# Designing a minibinder for an acyl carrier protein

How does a protein grip a surface where a few greasy side chains lie among many carboxylates? Covering the greasy groups is favorable, but pulling water away from their charged neighbors has a price. That is the problem posed by our target, the acyl carrier protein from Katanobacteria. Every structure and binding change here is a computational prediction, not an observation.

Target sequence: MSKYENQIKKIISLRAGVDVHEVTPATYFQDDLNIGEIELLEIISDIEEELKVEIKATGDEIQTVEDIINIVTDQLD

The binder has 70 residues and meets the target with two helices.

Starting sequence: MRRRRRERRRKRLRLLVKLQEFLAYREELIRGLKEAKEAGDEAALKHLARYYKLAERFIRAIIEKLRAMQ

The predicted pose of the binder on its target:
Amino acid sequence: MSKYENQIKKIISLRAGVDVHEVTPATYFQDDLNIGEIELLEIISDIEEELKVEIKATGDEIQTVEDIINIVTDQLD
Amino acid sequence: MRRRRRERRRKRLRLLVKLQEFLAYREELIRGLKEAKEAGDEAALKHLARYYKLAERFIRAIIEKLRAMQ
Repeated sequence: MSKYENQIKKIISLRAGVDVHEVTPATYFQDDLNIGEIELLEIISDIEEELKVEIKATGDEIQTVEDIINIVTDQLD
Repeated sequence: MRRRRRERRRKRLRLLVKLQEFLAYREELIRGLKEAKEAGDEAALKHLARYYKLAERFIRAIIEKLRAMQ
């Protein structure tokens, strides 16, 4: 869903301090953005609030931006 | 057999490290919530409370995974 993807990318880019165009579905939170487990939790919380969804996964199940997009899409569709 | 046992031990250790990290983060959030309340900082209270709820959810999920491995 392009609607959810853009919102998710915006939240991640603001948190990571990068331009939104640097955030792609293939982007890795840790290796590409230097985002660890705690920051990832905070990002997940921000996405949950923005999209009014509960993301039922932990950090070891979420490694890339696409992982979050897929979970959100599956739960809202 | 020996390889499977080593893999289970490594997974348990990773979960324990994560649990410790999230428990420490939860304590940090409790302190931050107290400070935000004393300062009357409603925006901070709202953000920290959301993070606290999610940290609690992650902690419970990790504990459940650890108990399933006993």

Each design makes one substitution in the best design so far, which at first is this starting binder.

## The rim of the interface

How does A61V, on the binder's second helix, fare against the starting design?

Result: It is predicted to fare worse. Ala61 only grazes target Thr58, whereas valine rests against it. Closer contact brings no benefit here, and the contacts do not show why. Alanine stays.

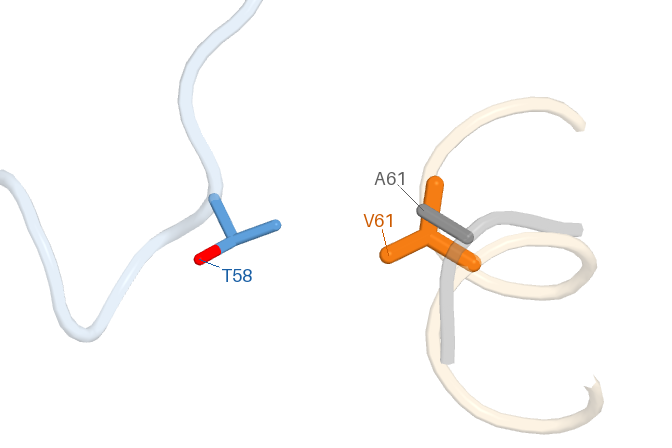
A61V beside target Thr58, with the old side chain gray, the new one orange and target residues blue. Here and below, any dashes link polar atoms that lie close in one sampled model; some don't hold up in repeat predictions, and the text doesn't count them.

Suppose someone claims that E21F, on the first helix, makes a better binder. Do you agree?

Result: Disagree; it is predicted to bind worse. Removing a negative charge near an acidic target sounds attractive, but phenylalanine, like glutamate, only brushes target Glu37 and Ile38. Although binder Lys18 and Tyr25 gain some packing, the new ring probably remains exposed. Glutamate stays.

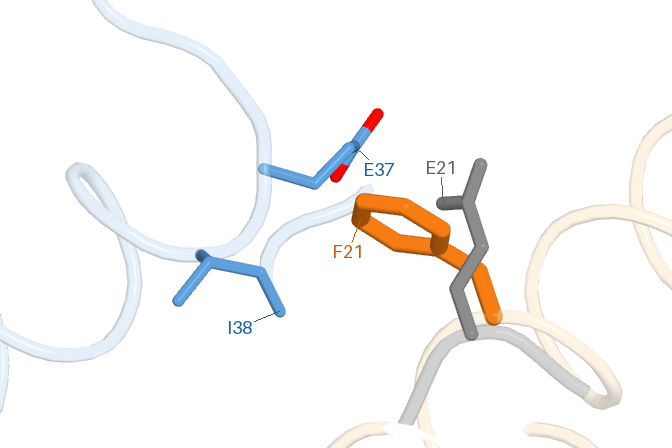
E21F near target Glu37 and Ile38.

## The polar patch around target Ser45

Does R50H, on the second helix, improve binding?

Result: No, the prediction is a regression. Arg50 forms a salt bridge with target Asp46, hydrogen-bonds to the side chain and backbone of target Ser45, and lies against target Glu49. Histidine finds hydrogen bonds to target Ser45, Glu48 and Glu49, but loses the salt bridge and the backbone bond. A shorter, mostly neutral group seems an incomplete replacement.

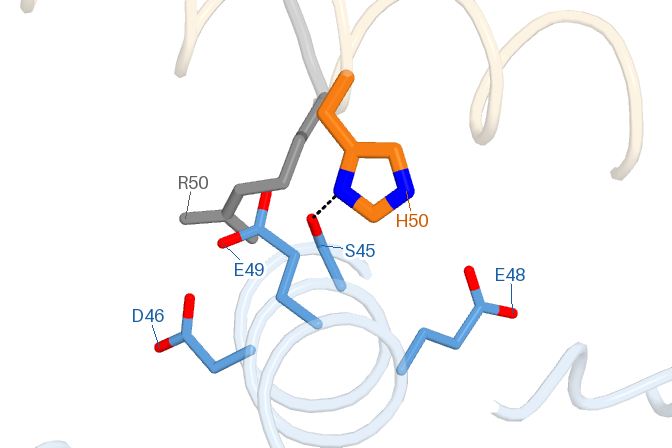
R50H among target Ser45, Asp46, Glu48 and Glu49.

With R50F, does the binder become less sticky toward the target?

Result: Yes, it is predicted to be far less sticky. No reliable bound arrangement emerges, so we cannot assign new contacts. Phenylalanine offers bulk, but neither the charge nor the hydrogen-bond donors that arginine presents to target Ser45 and Asp46.

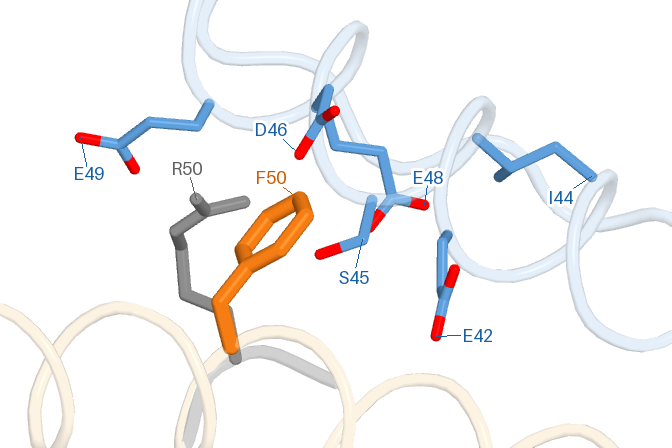
R50F laid onto the earlier design's pose, near target residues including Ser45, Asp46 and Glu49.

And how does R50V compare with the best design so far?

Result: It fares far worse in the prediction. Again the binder's placement is uncertain, and valine is both short and nonpolar. Together, these substitutions suggest that this patch needs polar partners, preferably with reach and positive charge. Arg50 stays.

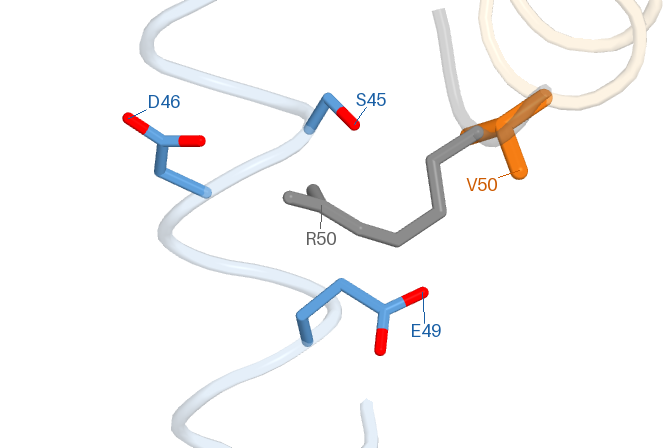
R50V with target Ser45, Asp46 and Glu49.

## Along the target helix from Glu37 to Glu49

Consider the claim that K18S, on the first helix, binds better. Agree or disagree?

Result: Agree, its computed binding is better. Lys18 lies against target Glu37 and forms salt bridges with it and with target Asp60; serine simply hydrogen-bonds to Glu37. The contacts alone do not explain the gain. Perhaps confining and dehydrating a long, flexible lysine costs more than its bridges repay. K18S is carried forward.

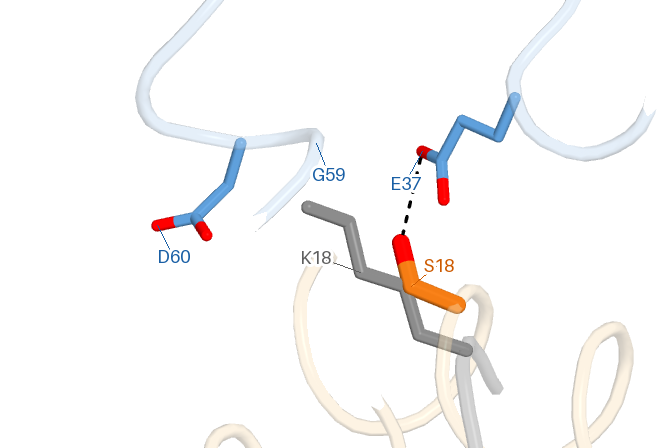
K18S near target Glu37, Gly59 and Asp60.

Is Y25M, farther along the first helix, an improvement?

Result: No, it is a large predicted regression. Tyr25 lays its ring against target Ile38 and Glu42 and hydrogen-bonds to the latter, serving a greasy neighbor and a charged one at once. With methionine, the complex cannot be modelled with confidence. A flexible chain without a hydroxyl probably cannot do both jobs, and tyrosine stays.

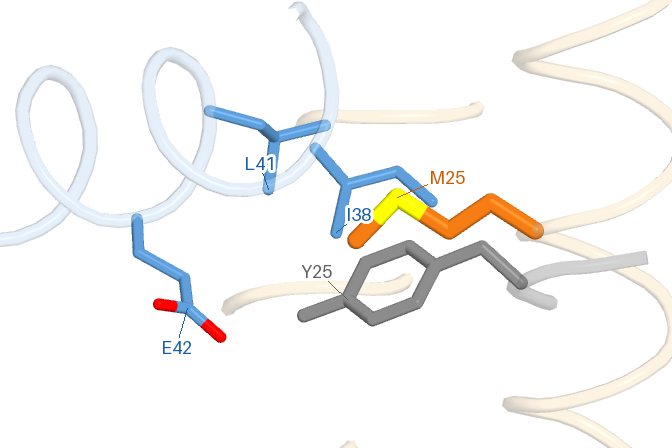
Y25M with target Ile38, Leu41 and Glu42.

Does Y51V, on the second helix, loosen the binder's hold?

Result: Yes, the modelled hold is weaker. Tyr51 hydrogen-bonds to target Arg15 and Asp46 while resting on target Glu42 and Ser45. Valine scarcely reaches target Leu41, Glu42 and Ser45. Binder Tyr25 also loses its packing against Glu42, although binder Arg50 gains a salt bridge to target Glu49. Leaving this polar surface without a hydrogen-bonding partner may be the cost. Tyrosine stays.

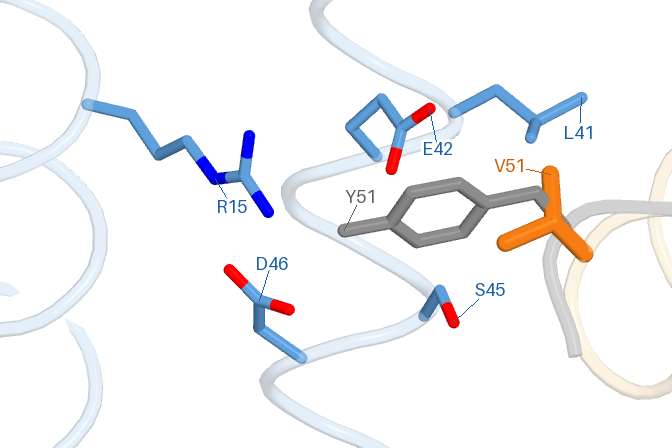
Y51V facing target Arg15, Leu41, Glu42, Ser45 and Asp46.

How does H47R, also on the second helix, fare against the best design so far?

Result: It is predicted to fare better. Neither histidine nor arginine makes a lasting contact with the target, so no direct interaction explains this. Added positive charge may attract the acidic surface from a distance, or arginine may stabilize the helix. H47R joins K18S.

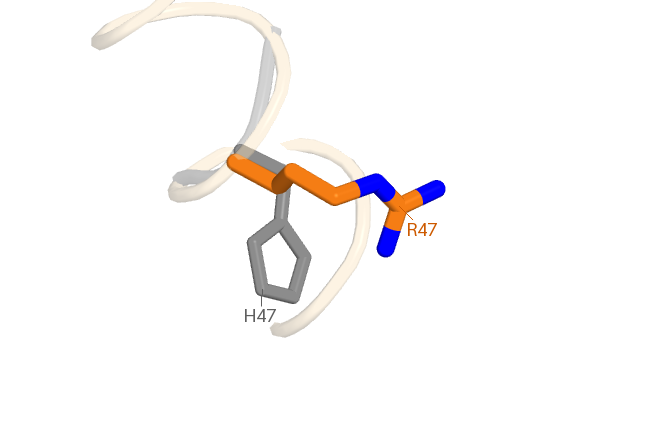
H47R, with no target residue close enough to be drawn.

Someone proposes that Y25G, back on the first helix, gives a better binder. Would you agree?

Result: Disagree; it is expected to bind far worse. Glycine retains only a glancing touch on target Ile38, giving up tyrosine's packing and its hydrogen bond to target Glu42. Some packing appears elsewhere, but binder Phe22 loses target Ile38, and binder Ser18 and Tyr51 lose hydrogen bonds to target Glu37 and Asp46, respectively. Tyr25 seems to help seat the whole interface, and it stays.

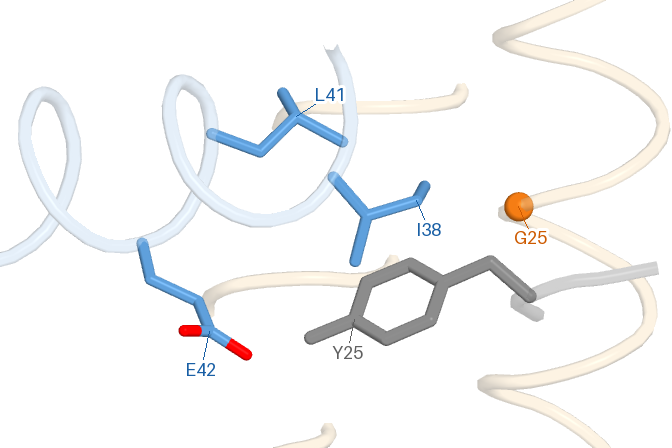
Y25G opposite target Ile38, Leu41 and Glu42.

## The hydrophobic patch around target Leu41

Does F58W, on the second helix, represent an improvement in binding?

Result: Yes, a predicted improvement. Phe58 sits against target Leu41, Thr58 and Gly59. Tryptophan keeps these partners, reaches target Leu40 and Ile44, and hydrogen-bonds to the backbone of target Ala57. Binder Leu15 also settles against target Asp60. The indole plausibly suits this junction of helix and loop because it offers both a broad nonpolar face and an NH donor. F58W is carried forward.

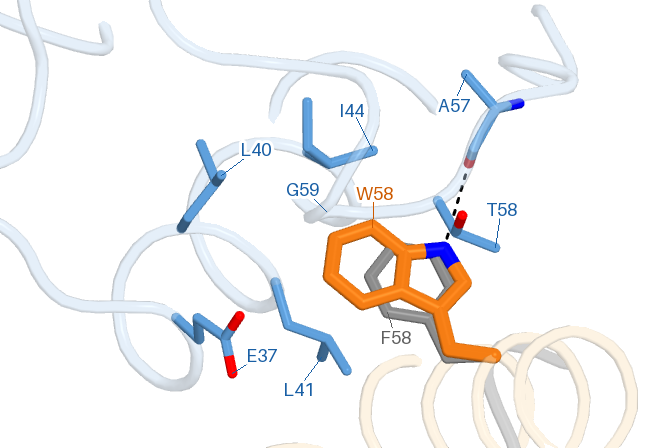
F58W among target residues including Leu40, Leu41, Ile44 and Ala57.

With A55F, one helical turn away, does the binder become less sticky?

Result: Yes, less sticky in the prediction. Alanine only skims target Leu41, and the much larger phenylalanine does no more. The ring apparently finds no pocket to fill, though the contacts leave the penalty itself unexplained. Alanine stays.

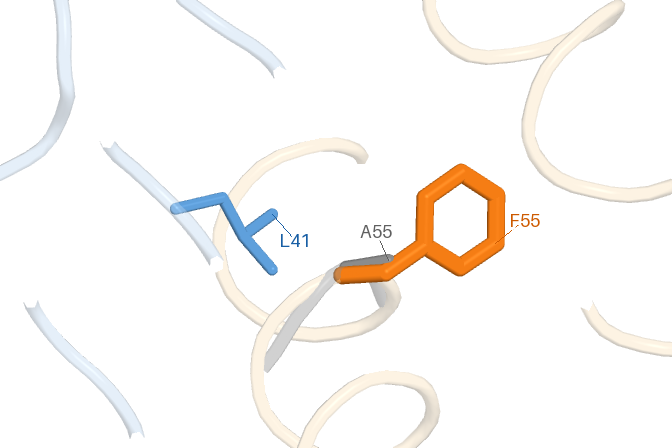
A55F beside target Leu41.

## Across the binding face

How does S18A, on the first helix, compare with the best design so far?

Result: It is predicted to fare about equally. Alanine loses serine's hydrogen bond to target Glu37 and has no persistent partner. Elsewhere, binder Glu21 no longer crowds that like-charged residue, while binder Arg57 loses its salt bridge to target Glu54. These changes may offset each other, but the tie suggests that K18S helps mainly by removing lysine. Serine stays.

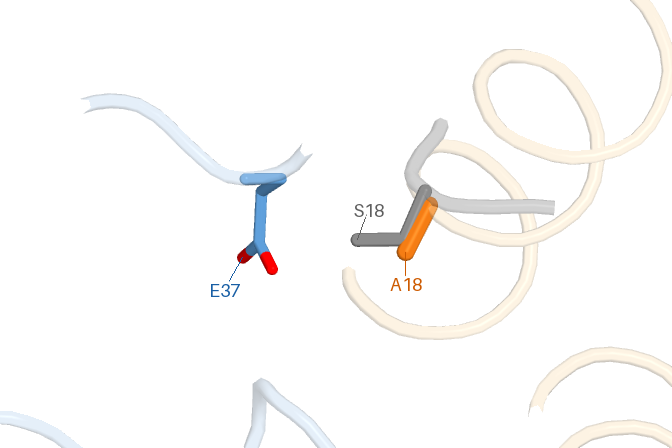
S18A near target Glu37.

Take the claim that Y51N, on the second helix, binds better. Agree or disagree?

Result: Disagree; predicted binding is about equal. Asparagine trades tyrosine's packing and its bonds to target Arg15 and Asp46 for a hydrogen bond to target Ser45, while binder Tyr25 gains contact with target Leu41. Set beside valine's result in an earlier background, this suggests that a polar contact matters more here than a ring. Tyrosine stays.

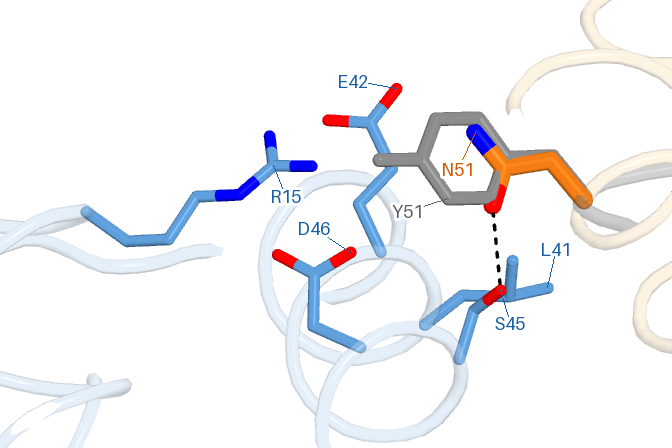
Y51N facing target Arg15, Leu41, Glu42, Ser45 and Asp46.

Does L54M, a turn farther along, improve binding?

Result: No; computed binding is neither better nor worse. Both side chains nestle against target Leu41, Ile44 and Ser45, and methionine also reaches target Glu48. Binder Tyr25 gains packing against Leu41, while binder Arg57 loses packing against target Glu54. Either nonpolar chain appears to cover this spot adequately, and leucine stays.

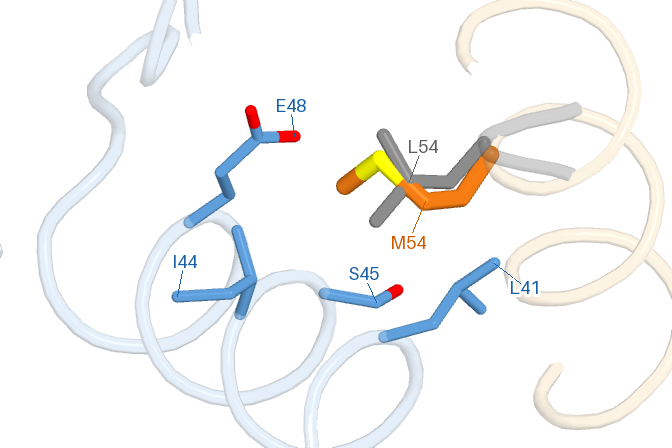
L54M against target Leu41, Ile44, Ser45 and Glu48.

With L15F, on the first helix, is the binder any less sticky?

Result: No, it is predicted to be about as sticky. Leucine and phenylalanine each lean on target Asp60, and a carboxylate presumably offers little reward for extra nonpolar surface. Leucine stays.

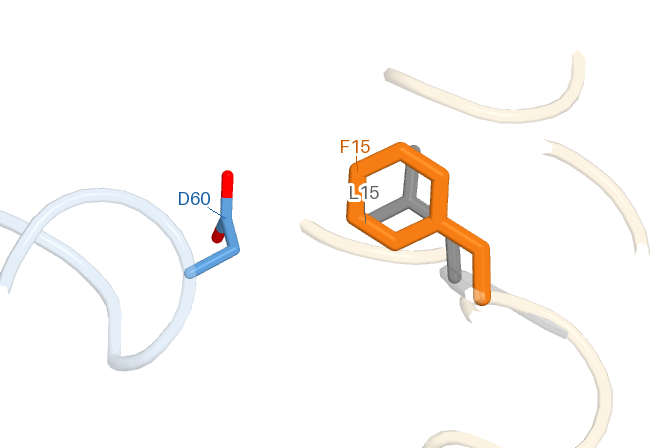
L15F beside target Asp60.

## The interface as a whole

The best design overall carries K18S, H47R and F58W. It is predicted to bind far better than the starting design, with a confidently modelled interface.

Final sequence: MRRRRRERRRKRLRLLVSLQEFLAYREELIRGLKEAKEAGDEAALKRLARYYKLAERWIRAIIEKLRAMQ

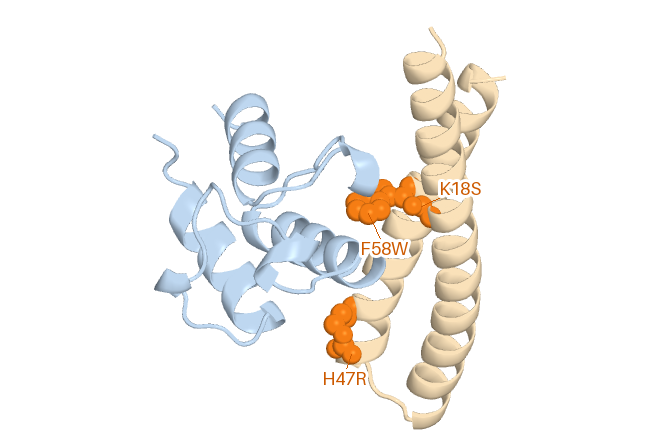
The final complex, with the target pale blue, the binder pale orange and the side chains changed by K18S, H47R and F58W as orange spheres.

So what does this target want? The predictions favor a nonpolar center with polar partners around it. Binder Phe22, Leu54 and Trp58 together cover target Ile38, Leu40, Leu41 and Ile44. Tryptophan is preferred to phenylalanine at binder position 58, while leucine or methionine serves at 54.

Around that center, the predictions favor tyrosine's ring and hydroxyl at binder position 25, arginine's reach and charge at 50, and a hydrogen-bonding side chain at 51. They prefer a small residue to lysine at 18, and arginine to histidine at 47. Binder Arg57 pairs with target Glu48 and Glu54, and binder Lys65 with target Asp60 and Glu61, although neither these two positions nor Phe22 is tested by substitution.

Above all, the predictions argue against nonpolar replacements for binder Arg50 and against methionine or glycine in place of Tyr25. They also disfavor valine at binder position 51, and added greasy bulk at 21, 55 or 61, where the original side chains hardly reach the target.